Designing a minibinder against FtsE

The target is the cell division ATP-binding protein FtsE, the ATPase subunit of the bacterial FtsEX complex. Its site spans helices, loops and short stretches of strand, and mixes exposed hydrophobic side chains with polar and charged ones.

Target sequence: MAKIVDLVNVKKSYGDTPVLTSINFSIEKGQLVVLLGPSGSGKTTLLNIIAGIDNADNGEVRISNNELTQMNDLELTEYRRDTVGYVFQFYNLLPNLTVLENAALGLELKGEKIDHAKVILEKIGLGDKSERFPAQLSGGEQQRVAIARAMAKNPMLIVADEPTGNLDKNNSESVRKLFKNISKEATIIIATHDNDYLEIADKAYELDEGKLEEIK

Starting binder, 90 residues: MSEEEKKEEELERLRNEVEDLYYEMNYDFQEMWQEWQKEEEEEEEEDDDDDDDEDEEEEELIEELREKIIEYEKSSSEVLQELLKELRKF

The binder meets the site with two helices. The first runs past target R81, I53 and F90, while the second lies along target L94, P95 and E108. Nothing here is measured in an experiment: the structures and the effects on binding are all computed. Each trial makes one replacement in the template, meaning the best design so far, and is judged against it.

What does E19->T do in the binder's first helix? Predicted affinity rises. The glutamate lies against target R81 and L109, whereas threonine keeps R81 and trades L109 for T77. A short, branched, uncharged side chain seems to fit this spot better than a long acid. T19 enters the template.

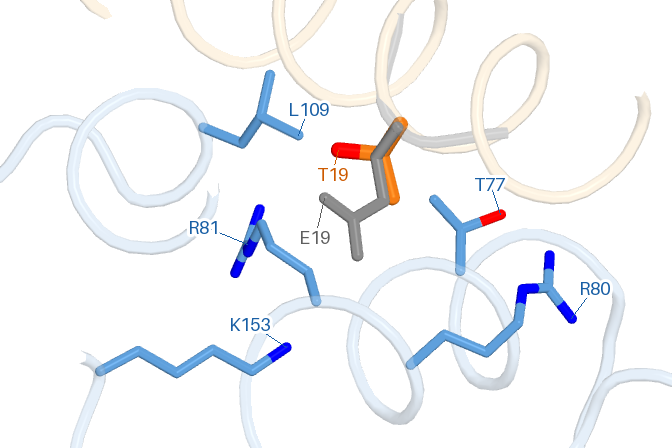
E19->T near target T77, R81 and L109, with the old side chain gray, the new one orange and target residues blue. Here and below, any dashes link polar atoms that lie close in one sampled model; the discussion ignores those that don't recur across predictions.

How does N26->S fare, two turns along? It is computed to be favorable. Like asparagine, serine touches target F88 and hydrogen-bonds to target N92. Elsewhere, binder W36 reaches target F90 and binder S77 meets target L94, although binder Q81 loses some contacts. Making the same bond with less bulk may let the helices settle more comfortably. S26 is carried forward.

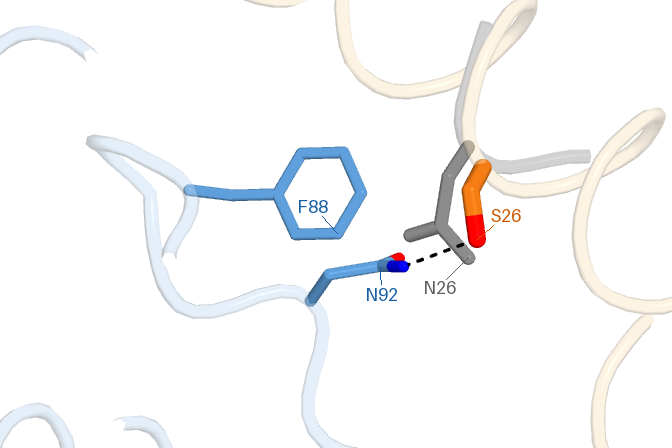
N26->S beside target F88 and N92.

What follows from K74->G in the second helix? Predicted affinity falls sharply, so lysine stays. It only grazes target P95, and glycine makes no lasting contact, which hardly explains so large a drop. Glycine tends to destabilize helices, and that is the likelier cause. Contacts also shift farther away, with binder W36 and Q37 both leaving target F90.

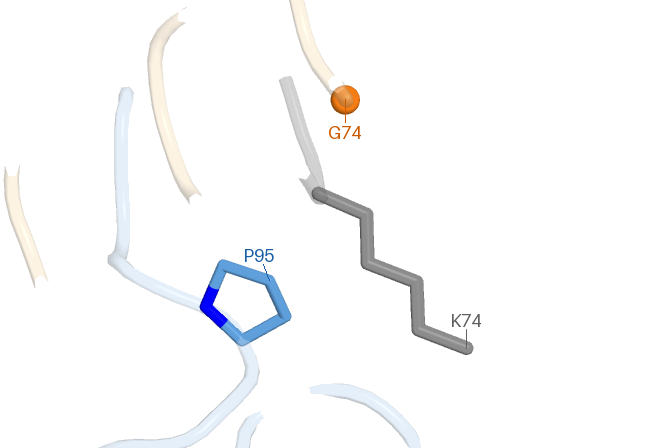
K74->G near target P95.

Does T19->V change anything? Predicted affinity holds about level, and threonine remains. Valine has a similar shape, touches the same target T77 and R81, and adds L109. This suggests that compact shape matters more here than the hydroxyl.

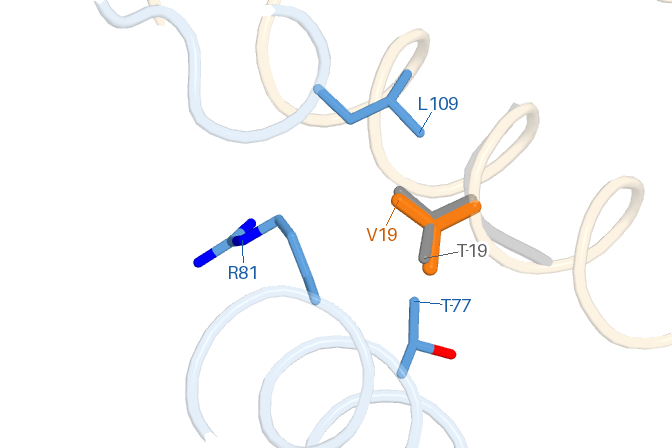
T19->V among target T77, R81 and L109.

What about E12->V, early in the first helix? It is computed to be roughly neutral and is not kept. Glutamate forms a salt bridge with target R81 but sits near the like charge of target E78. Valine engages neither, so the lost attraction and the relieved repulsion may cancel.

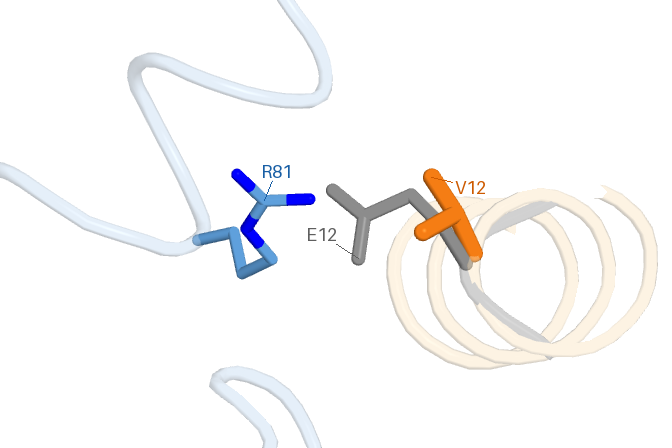
E12->V near target R81.

Where does E73->H, in the second helix, take the design? Predicted affinity rises, and H73 joins the template. Glutamate merely brushes target P95, while histidine rests against target N92 and hydrogen-bonds to it. A polar ring suits an exposed amide, and this new contact probably outweighs binder R15 slipping off target L109.

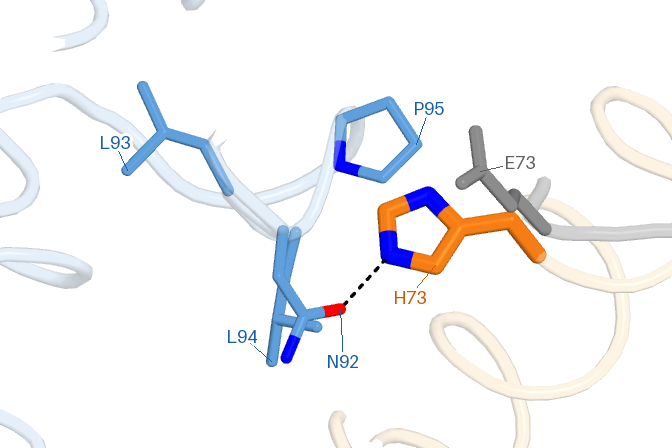
E73->H beside the target loop from N92 to P95.

How does the second helix respond to L80->Q? The replacement is computed to be strongly unfavorable, and leucine stays. Both side chains touch target L94, but glutamine brings a polar amide to a hydrocarbon surface, probably shedding water with little in return. Hydrogen bonds from binder Y23 to the target R80 backbone and from binder Q30 to target D161 also disappear.

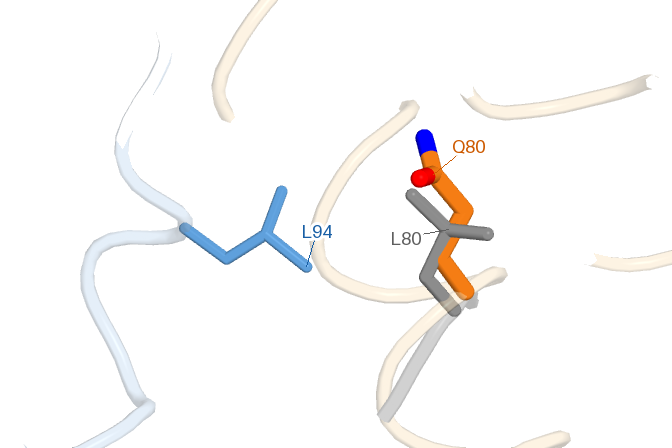
L80->Q against target L94.

What happens with R88->W, near the binder's end? Predicted affinity falls, so the template keeps arginine, which forms salt bridges with target E101 and E108. Tryptophan lies against both acids and target L97, and even hydrogen-bonds to E108, but it carries no charge. Binder S77 also loses its packing against target L94 and P95. This acidic patch appears to prefer a positive partner to a broad ring.

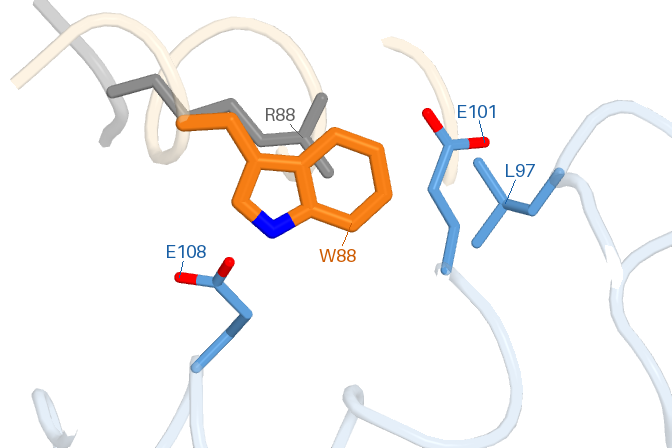
R88->W with target L97, E101 and E108.

And L84->M, one turn back? Predicted affinity hardly moves, and leucine is retained. Methionine covers target L105 and E108 just as leucine does, so either of these similarly sized hydrophobic side chains seems to serve.

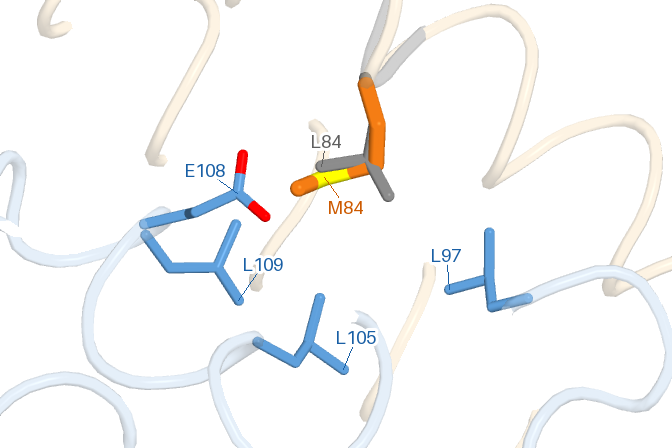
L84->M among target L97, L105, E108 and L109.

What is the effect of S77->F in the binder's second helix? Predicted affinity falls steeply, and serine stays. Serine nestles against target L94 and P95, with a backbone hydrogen bond to target N96. Phenylalanine touches N92 and L94 but gives up P95 and that bond, and contacts along the first helix rearrange. The ring is probably too bulky for so close an approach to the loop.

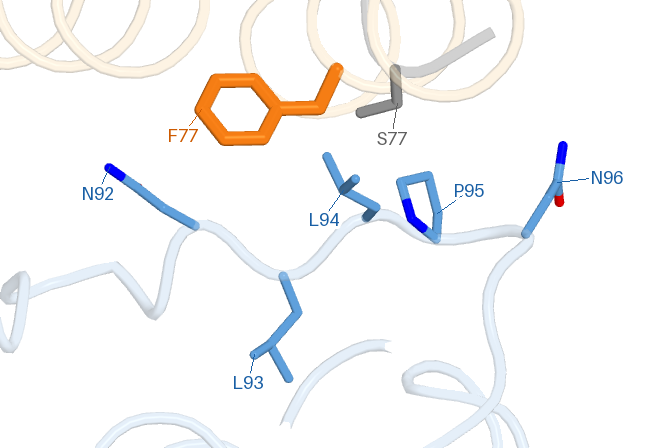
S77->F at the target loop from N92 to N96.

How much does W33->N matter in the first helix? It is computed to be about neutral, leaving the template unchanged. Asparagine still touches target F90, as tryptophan does, so a large aromatic partner is apparently optional there.

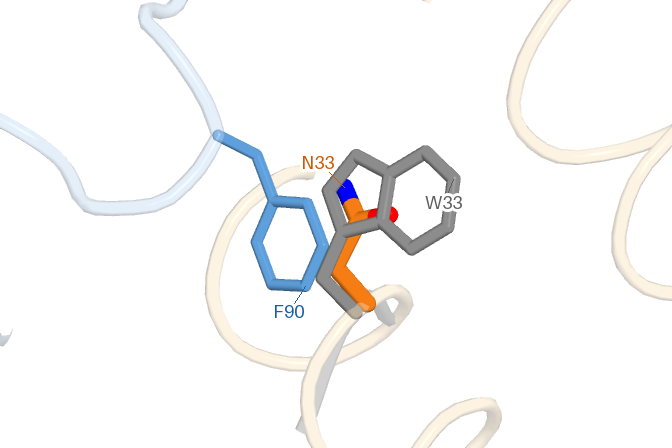
W33->N beside target F90.

What comes of D20->E, which lengthens an acid in the first helix? Predicted affinity is essentially unchanged, and aspartate remains. Glutamate preserves the contact and hydrogen bond with target T77 but loses the salt bridge to target R80. That bridge may contribute little, or a new contact between binder N16 and target L74 may compensate.

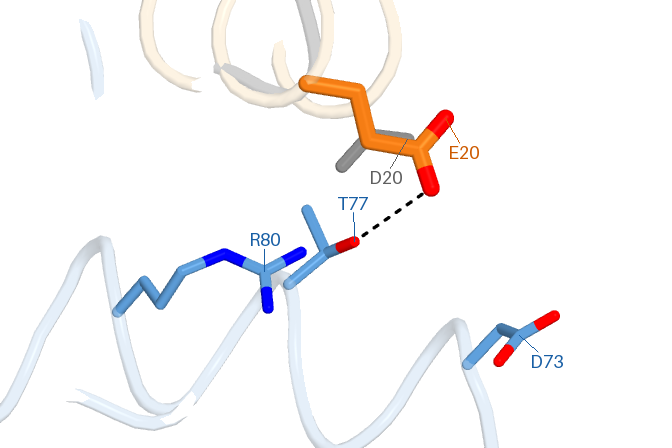
D20->E near target D73, T77 and R80.

What does Y23->T do a turn farther on? The computed effect is close to neutral, and tyrosine is kept. Both residues lie against target I53 and R80. Tyrosine hydrogen-bonds to the backbone of R80, and threonine also finds a hydrogen bond to that residue, so it seems to do much the same job at a smaller size.

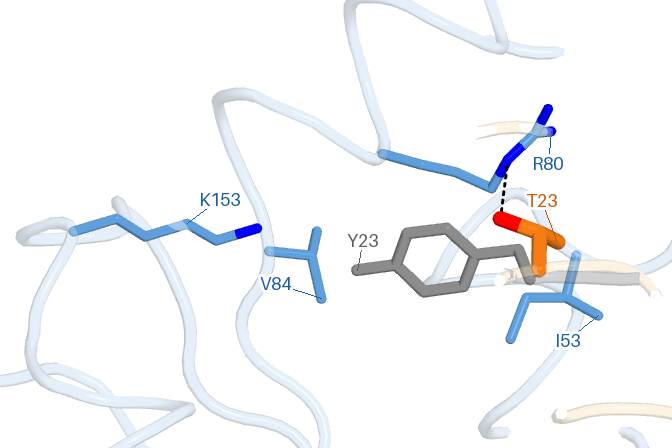
Y23->T among target I53, R80, V84 and K153.

How does D20->Q, which removes the charge, compare? Predicted affinity stays about the same, and the template is unaltered. Glutamine only skims target T77, without aspartate's hydrogen bond to it or the salt bridge to target R80. Together with the glutamate result, this suggests that these polar bonds bring little net benefit.

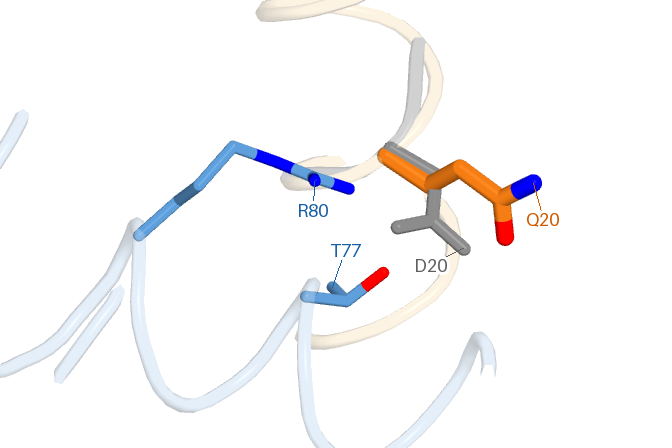
D20->Q near target T77 and R80.

What if Y22->F takes a hydroxyl off the first helix? The replacement is computed to be roughly neutral and is not adopted. The hydrogen bond to target R149 goes, but the ring stays on target L105 and now leans against R149, while binder M25 reaches target L94. The added packing may offset the missing bond.

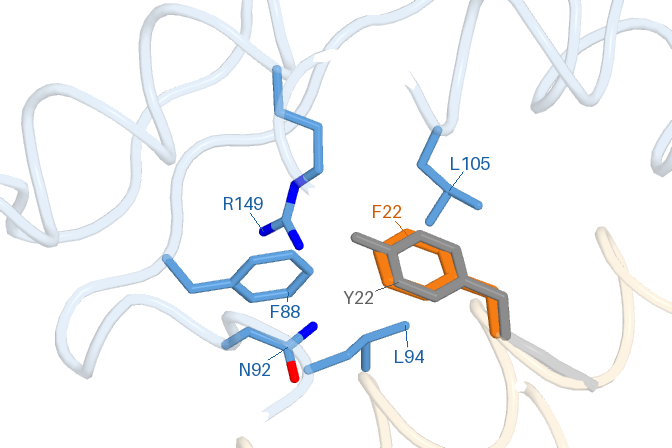
Y22->F with target L94, L105 and R149.

Does E41->D, far along the first helix, make a difference? Predicted affinity is about level, so glutamate stays. It has only a glancing contact with target S39, and aspartate has no stable partner. The position probably lies too near the edge of the interface for the shortening to count.

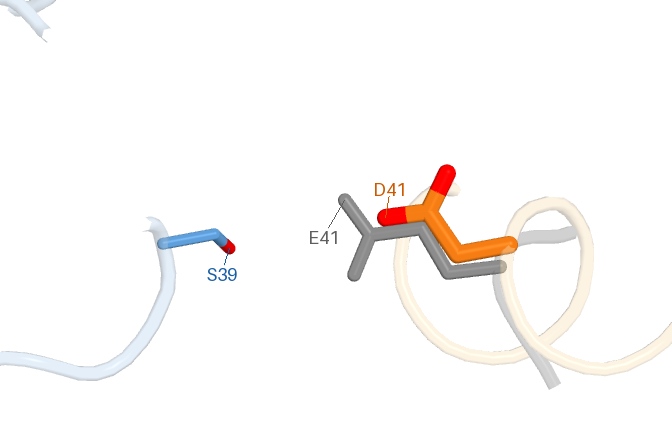
E41->D near target S39.

How does the middle of the first helix take Y27->V? Predicted affinity changes little, and tyrosine remains. Valine preserves the contact with target I53, suggesting that a small hydrophobic group suffices. Binder Y23 and Q30 lose some bonding to the target while binder M25 gains target L94, with no clear net effect.

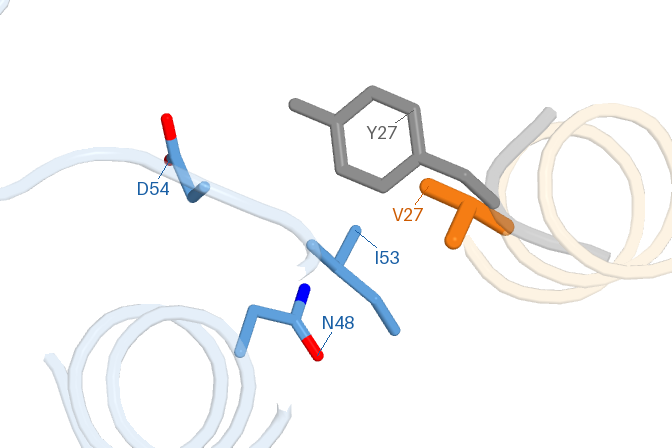
Y27->V beside target N48, I53 and D54.

What does the shorter acid of E12->D bring? It is computed to be about neutral, and glutamate is retained. Aspartate, like valine, makes no steady contact, giving up both the salt bridge to target R81 and the closeness to target E78. Once more the two may balance.

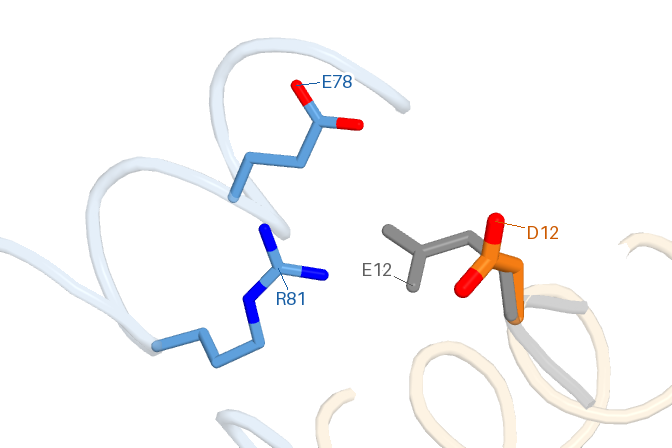
E12->D near target E78 and R81.

The best design overall carries E19->T, N26->S and E73->H, and its predicted affinity is far above that of the start, with a confidently modelled interface.

Final sequence: MSEEEKKEEELERLRNEVTDLYYEMSYDFQEMWQEWQKEEEEEEEEDDDDDDDEDEEEEELIEELREKIIEYHKSSSEVLQELLKELRKF

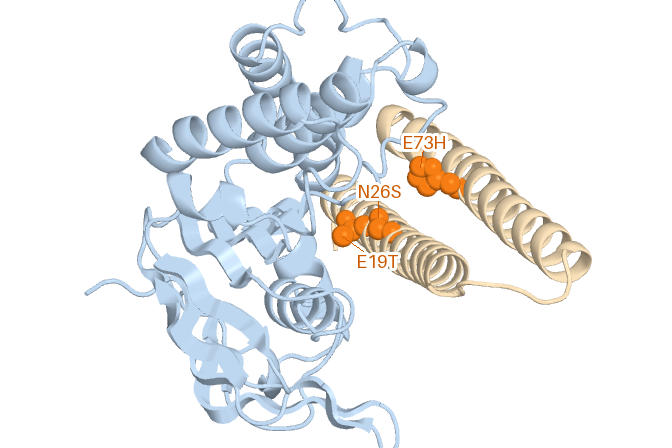
The whole final complex, with the target pale blue, the binder pale orange and the side chains from E19->T, N26->S and E73->H as orange spheres.

So what does FtsE want from a binder? On the first helix, the predictions favor compact side chains at two positions: threonine or valine at 19, against target T77 and R81, and serine at 26, against target F88 and N92. Binder positions 12, 20, 22, 23, 27, 33 and 41 tolerate the replacements tried, though each is tested singly. Binder Q30 hydrogen-bonds to target N48, Y86 and D161, but its importance is untested.

The second helix appears more demanding. There the predictions favor a hydrogen-bonding histidine at 73 for target N92, a small residue at 77 against target L94 and P95, a hydrophobic leucine at 80 for target L94, and a positive charge at 88 for target E101 and E108. Leucine or methionine serves at 84, beside target L105. In this helix the predictions argue against glycine at 74, a bulky ring at 77, a polar amide at 80, and trading the charge at 88 for aromatic surface.